# A minibinder at the surface of EntD

The starting design was a 63-residue helical minibinder set against the 4'-phosphopantetheinyl transferase EntD from Streptomyces. All structures and binding effects described here were computed, and none was measured.

Target sequence: MLLRLRPRLAAAGLGLGVAVVSEPHLTPAGPAEASAAASMPHRRRQEFLAGRHAARRALRAVGLDCGEIPRSGRLPVFAPGRPASISHSSGIAVAVARAPGRDTPLGCDLELRPLPRGAARLVLRDDEEGLLYDTCGWSVTALFSAKEAAWKALRGPDGSGAPGPPGNLRDLRARPSGEGLRIERRARPAHAVRVRVVPVGRGVFSYVVGRSAV

Starting binder: MSEKLREFLEEVFPDHKDDLKEIMEFLEKNPDKNEGVVVNRAIKFVFQGDESMEDFLSSLDDY

In silico complex, binder last:
Amino acid sequence: MLLRLRPRLAAAGLGLGVAVVSEPHLTPAGPAEASAAASMPHRRRQEFLAGRHAARRALRAVGLDCGEIPRSGRLPVFAPGRPASISHSSGIAVAVARAPGRDTPLGCDLELRPLPRGAARLVLRDDEEGLLYDTCGWSVTALFSAKEAAWKALRGPDGSGAPGPPGNLRDLRARPSGEGLRIERRARPAHAVRVRVVPVGRGVFSYVVGRSAV
Amino acid sequence: MSEKLREFLEEVFPDHKDDLKEIMEFLEKNPDKNEGVVVNRAIKFVFQGDESMEDFLSSLDDY
């Protein structure tokens, strides 16, 4: 299902990796992963290892090798030039990596469990409510997922003397743009990304394909 | 901003007040944490319900 998206991501200069927590042979790639996994309850260990395998598969899809991926806190520590964005949902890990020579901001999000309509106010402001109606027809799940992917891509270093990273999802503004969404920081609208959102079962997979001009 | 956020979340999710209280107490004890990151994570915690509060709060220490 998700693996059918590999050619589409490749056309955008991106590698896709997928791993299922229940698949055989999700072993640590080295001592740092083994140590981190050993400190986790079984469920979290499976998710952790699946995410790391998804990331390595995404990197291989763009011709990059990657050994073990340690963590700092809960965040992966990628080797220079080998970043990926990892997401988990319902026992599936996905990752997106960037082809060499590209500088696409990375962000992806998998949401296989729909969010209820009641969550809309946590995701959207009033100026976005039109996205849920008739001609646009975006679901709350799609908008949540797209904003999560954008959040990761826009979550750059907090520059000294500049506004901090994006706040909650309401601090991003989504607008239709081609087949996907343009998502900008409300505090800095020039800081925007283009996000594709694709259906996956009853849920969605969202990934950033590039920066967007104002 | 935290009090405004607490009131908003309690209005939207009245059946989760105890969970929200713990999240807001975490934010008060950790003023260096980004409220937006915490809220984005909390949405999934509340709606997906497959994580203990202990695991969820532990995940926030590293952001």

On the binder's first helix, Phe8 and Val12 rested against target Arg121 and Leu122, while Glu11 formed a salt bridge with that arginine. The third helix laid Ile43 and Phe47 across a hydrophobic patch that included target Leu115, Leu122 and Phe144. Nearby, binder Lys44 paired with target Glu111, and binder Asp50 with target Arg113.

## The third helix and its surroundings

Round 1 put tyrosine in place of Val37, glutamate in place of Asn40 and aspartate in place of Lys44, whose partners had included target Trp151, Leu169 and Glu111, respectively. Predicted affinity fell, and no reliable pose emerged. Turning the Lys44 salt bridge into a repulsion may have contributed.

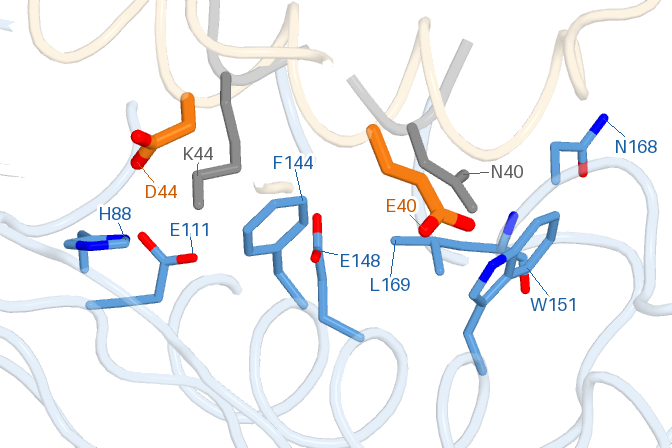
Binder Glu40 and Asp44 near target Glu111 and Glu148, with old side chains gray, new ones orange and target residues blue. Only one of the repeated predictions is pictured each time, with dashes for its possible hydrogen bonds; a bond that most other predictions lack is treated as absent in the text.

Round 2 tried glutamate in place of Phe47, which had covered target Leu115, Pro116 and Ala119. The substitution was predicted to impair binding. The binder could not be placed confidently, probably because burying a charge against nonpolar residues is costly.

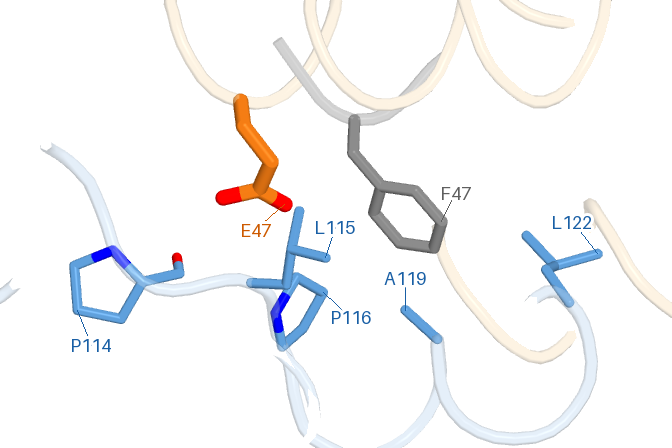
Glutamate in place of Phe47, near target Leu115, Pro116 and Ala119.

Round 3 combined isoleucine in place of Met24, off the interface; aspartate in place of Asn34, against target Pro165; and histidine in place of Gln48, hydrogen-bonded to target Glu111 and Arg113. Predicted affinity held about level, so the start remained the reference, the best design so far. His48 lost the first partner but bonded to the second's backbone, which perhaps sufficed.

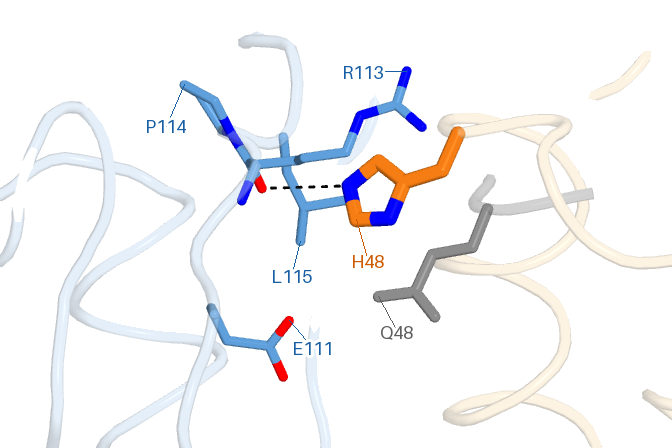
Histidine in place of Gln48, near target Glu111 and Arg113.

Round 4 introduced arginine in place of Phe13, leucine in place of Val37 and phenylalanine in place of Asn40, which had touched target Leu122, Trp151 and Leu169, respectively. Predicted affinity dropped. With no dependable pose, the cause stayed unclear.

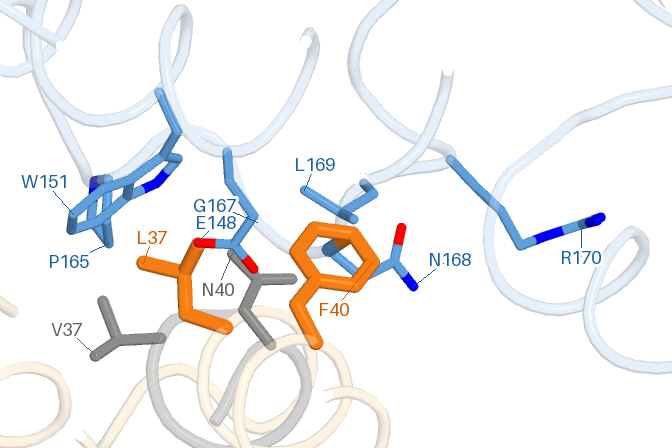
Binder substitutions Phe40 and Leu37, near target Trp151 and Leu169.

Round 5 put lysine in place of Arg41, which had no consistent target contact. Predicted affinity rose, making this the reference. Lys41 found no partner either, but the pose shifted: binder Glu11 gained a salt bridge to target Arg170 and reached target Leu122, which binder Phe13 left. The contacts did not reveal why.

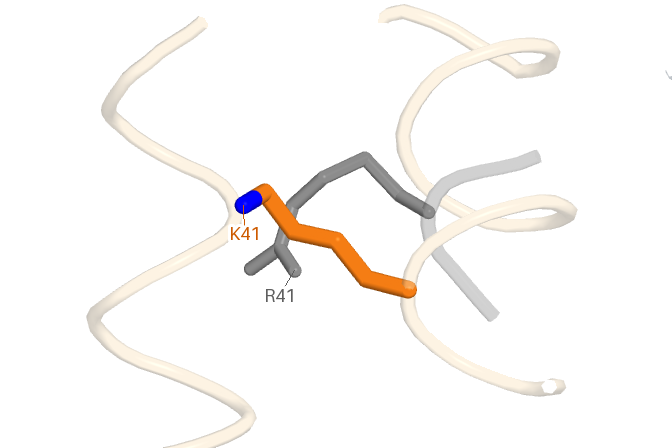
Lysine in place of Arg41, with no target residue close enough to draw.

Round 6 brought serine in place of Val39, which grazed target Gly167 and Asn168; methionine in place of Gln48, bonded to the target Arg113 backbone; and isoleucine in place of Glu54, off the interface. Predicted affinity fell sharply. No trustworthy pose remained, possibly reflecting lost hydrogen bonding at 48 or reduced nonpolar surface at 39.

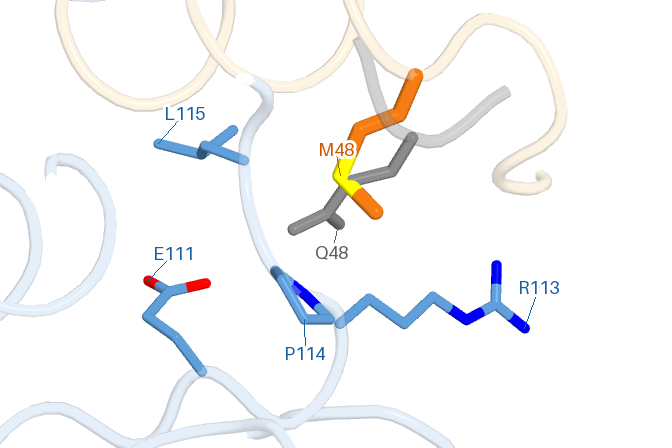
Methionine in place of Gln48, near target Arg113 and Leu115.

Round 7 tested methionine in place of Val39, at that same light contact. This was predicted to improve binding greatly and was carried forward. Met39 settled against target Asn168, and binder Lys4 gained a salt bridge with target Asp171. The longer, flexible side chain probably filled space beyond valine's reach.

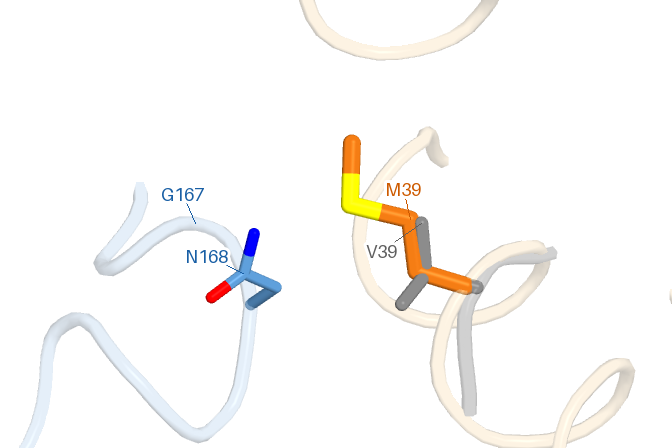
Methionine in place of Val39, near target Gly167 and Asn168.

## The first helix and the polar contacts

Round 8 put isoleucine in place of Phe8, which lay against target Leu122, Asn168 and Arg170. Predicted affinity fell steeply. Ile8 traded target Asn168 for Arg121, while binder Lys4 and Glu11 lost their salt bridges to target Asp171 and Arg170. The flat ring may have positioned the helix for those pairings.

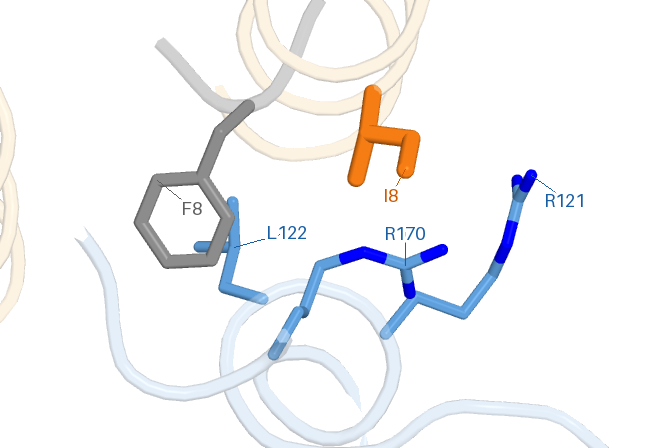
Isoleucine in place of Phe8 near target Leu122 and Arg170, with the old binder overlaid on the new pose.

Round 9 combined leucine in place of Phe8, at that same site, with arginine in place of Lys4, paired with target Asp171, and serine in place of Gln48, bonded to target Arg113. Together they were predicted to impair binding severely. The pose shifted, Arg4 had no steady partner and Ser48 kept only a backbone hydrogen bond. Leu8 made the same contacts as isoleucine, again suggesting that hydrophobicity alone was insufficient.

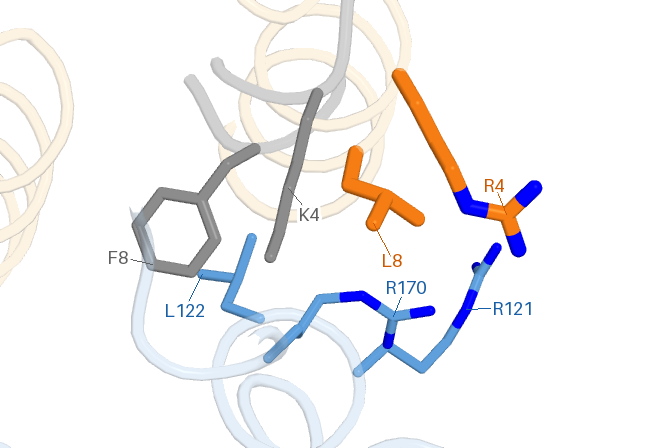
Binder substitutions Leu8 and Arg4 with target Arg121, Leu122 and Arg170, the old binder overlaid on the new pose.

Round 10 used aspartate in place of Asn40, methionine in place of Gln48 and glutamate in place of Asp62, whose polar partners were target Glu148, Arg113 and Arg44, respectively. Predicted affinity declined. Glu62 preserved its salt bridge, but Asp40 faced a like charge and Met48 made no hydrogen bonds; either could explain the loss.

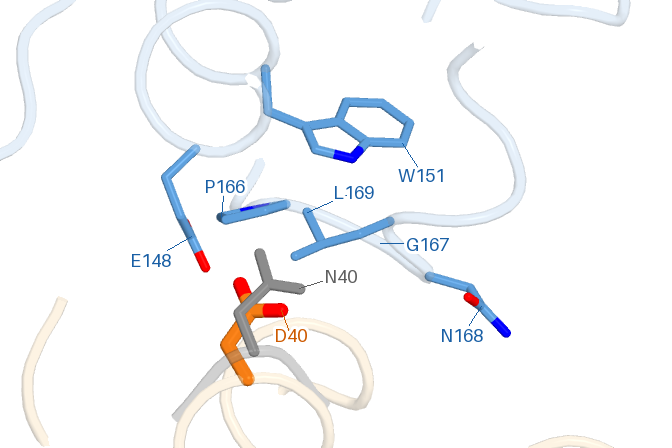
Aspartate in place of Asn40, near target Glu148 and Pro166.

Round 11 repeated isoleucine in place of Phe8, adding alanine in place of Asp50, paired with target Arg113, and phenylalanine in place of Ser58, against target Arg44. A large fall in predicted affinity followed. Phe58 additionally reached target Pro41, but Ala50 lost its salt bridge and the losses of round 8 recurred. Ile8 alone might account for the result.

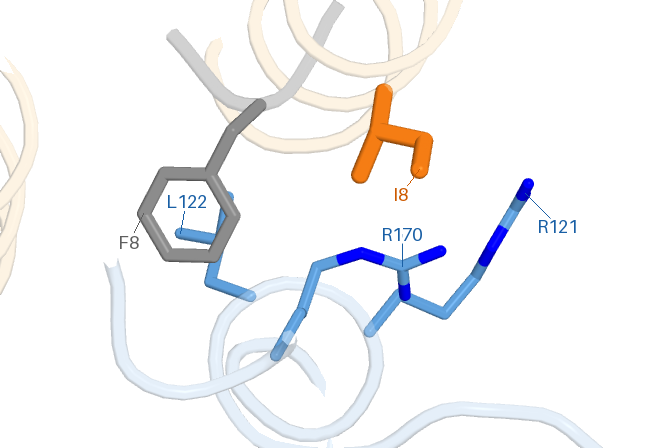
Isoleucine in place of Phe8 near target Arg121 and Arg170, with the old binder overlaid on the new pose.

## The loops, the tail and neighboring helices

Round 12 put glutamate in place of Lys4 and serine in place of Asp50, previously paired with target Asp171 and Arg113, and aspartate in place of Asn34, which skimmed target Trp151. Predicted affinity rose, and all three entered the reference. Asp34 formed a salt bridge with target Arg155, and Ser50 hydrogen-bonded to target Arg113. The new bridge may have outweighed placing Glu4 near the target's acidic Asp171.

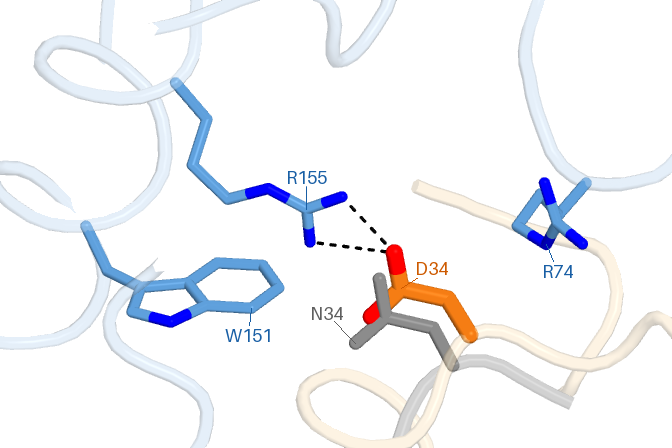
Aspartate in place of Asn34, near target Arg74 and Arg155.

Round 13 tried glutamine in place of Tyr63, which contacted target Leu75, Lys152 and Arg155 and bonded to the target Gly156 backbone. Predicted affinity barely moved, and tyrosine stayed. Gln63 made only glancing contacts, suggesting that this terminal position contributed little.

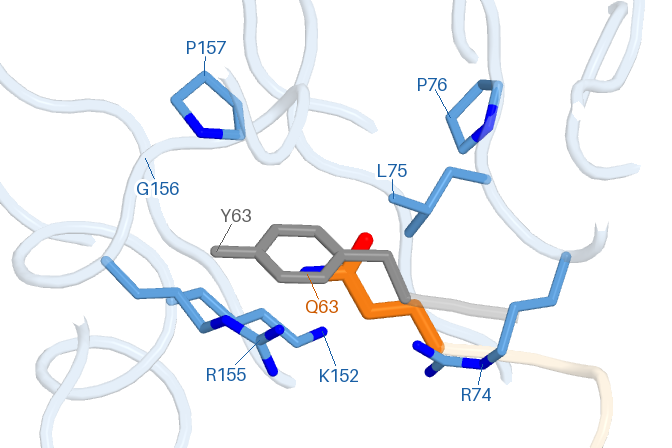
Glutamine in place of Tyr63, near target Leu75 and Lys152.

Round 14 introduced leucine in place of Gly36, which brushed target Trp151 and Gly167; glutamine in place of Met39, against target Gly167 and Asn168; and leucine in place of Asp61, which grazed target Arg71 and Arg74. Predicted affinity plunged, leaving no credible pose. Crowding at 36 or polarity at 39 were plausible causes.

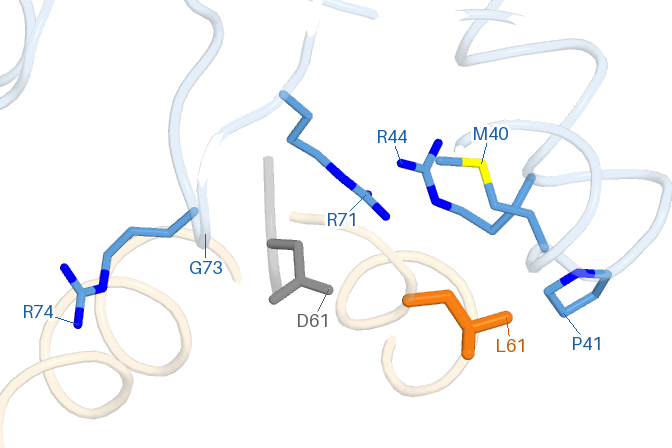
Leucine in place of Asp61 near target Arg71 and Arg74, with the variant overlaid on the earlier pose.

Round 15 put tryptophan in place of Tyr63, whose contacts were as before. Predicted binding was essentially unchanged, and the reference stood. Trp63 retained target Leu75 and Arg155 without the hydrogen bond, consistent with a tolerant position.

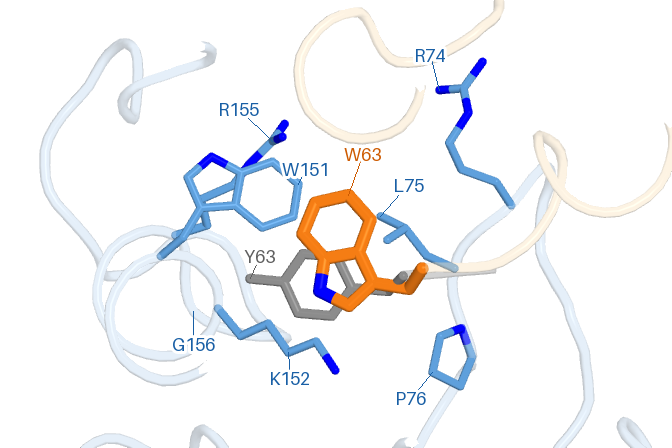
Tryptophan in place of Tyr63, near target Leu75 and Arg155.

Round 16 restored asparagine in place of Asp34, paired with target Arg155, and aspartate in place of Ser50, bonded to target Arg113. It added histidine in place of Gln48, bonded to target Glu111 and Arg113. The set was predicted to improve binding and became the reference. Asn34 gave up a salt bridge, Asp50 regained one, and His48 bonded to the backbone of target Arg113 and Pro114. Histidine had appeared without benefit in round 3, so the gain may have depended on the combination.

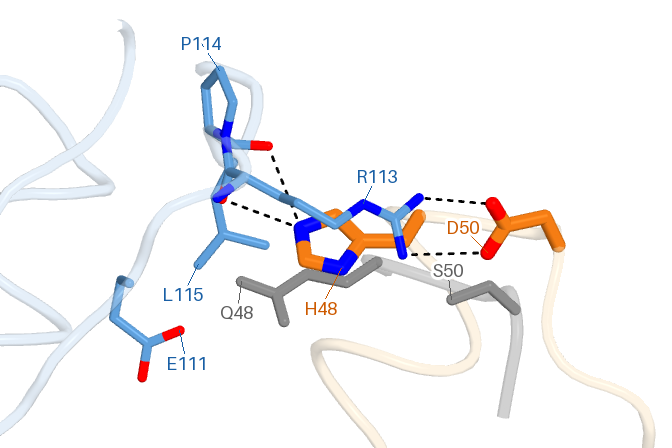
Binder substitutions His48 and Asp50, near target Arg113 and Pro114.

## The hydrophobic center and its margins

Round 17 put lysine in place of Ile43, nestled against target Leu115, Leu122 and Phe144. Alongside came glutamine in place of Asn34, lightly touching target Arg74, Pro165 and Pro166, and phenylalanine in place of Leu60, whose backbone bonded to target Arg74. Predicted affinity fell heavily. No convincing pose emerged, perhaps because the patch could not accommodate a charge.

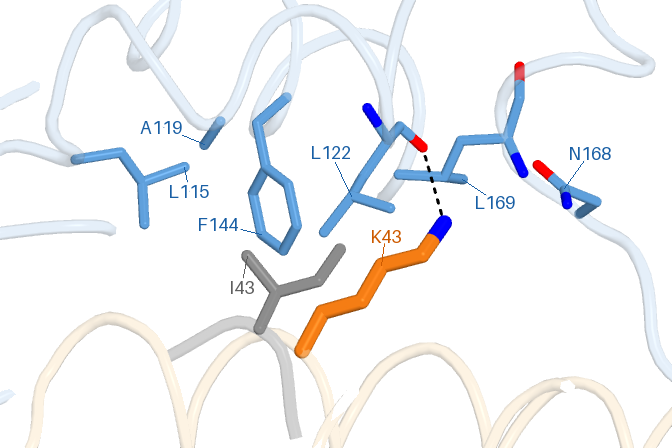
Lysine in place of Ile43, near target Leu115, Leu122 and Phe144.

Round 18 combined valine in place of Ile43, on that patch, with tyrosine in place of Asp32, which skimmed target Arg74, and leucine in place of Val37, against target Pro166. These were predicted to impair binding greatly. Tyr32 leaned on target Arg74, but Val43 lost target Leu115 and Leu37 left target Pro166, suggesting a loosened third helix.

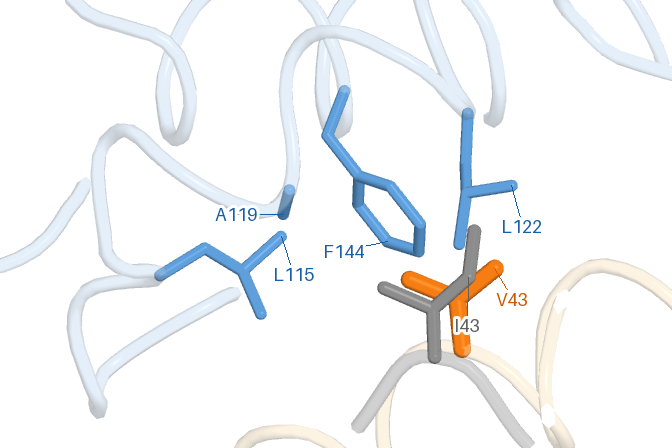
Valine in place of Ile43, near target Leu115, Leu122 and Phe144.

## The whole interface

The best design came from round 16, with predicted affinity far above the start. Its retained substitutions were Glu4, Met39, Lys41 and His48.

Final binder: MSEELREFLEEVFPDHKDDLKEIMEFLEKNPDKNEGVVMNKAIKFVFHGDESMEDFLSSLDDY

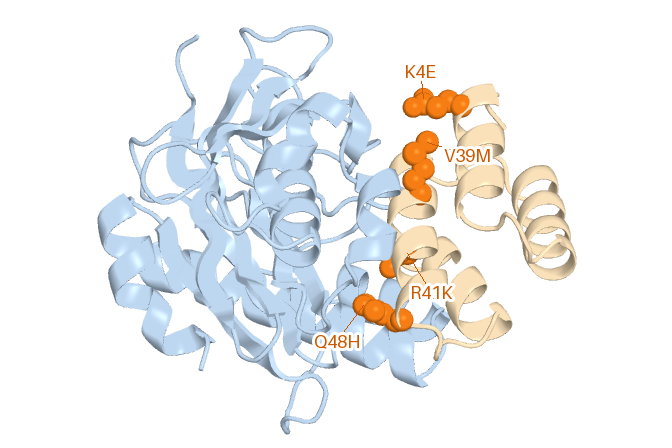
The final complex, with the target pale blue, the binder pale orange and side chains differing from the start as orange spheres.

The predictions favored a binder with well-fitted nonpolar anchors: aromatic Phe8 against target Leu122 and Arg170, long Met39 against target Asn168, and Phe47 and Ile43 on the hydrophobic patch. Single substitutions supported the first three, along with the unexplained preference for Lys41; evidence for Ile43 came only from combinations.

Around those anchors, the favored designs paired binder Glu11 with target Arg121 and Arg170, neutral Asn40 with target Glu148, Lys44 with target Glu111, and Asp50 and a hydrogen-bonding residue at 48 with target Arg113. Binder position 63 tolerated change. The predictions argued against charge on the hydrophobic patch and branched aliphatic residues at binder position 8 and, less directly, against acids at 40 or 44, polar residues at 39 and a shorter side chain at 43.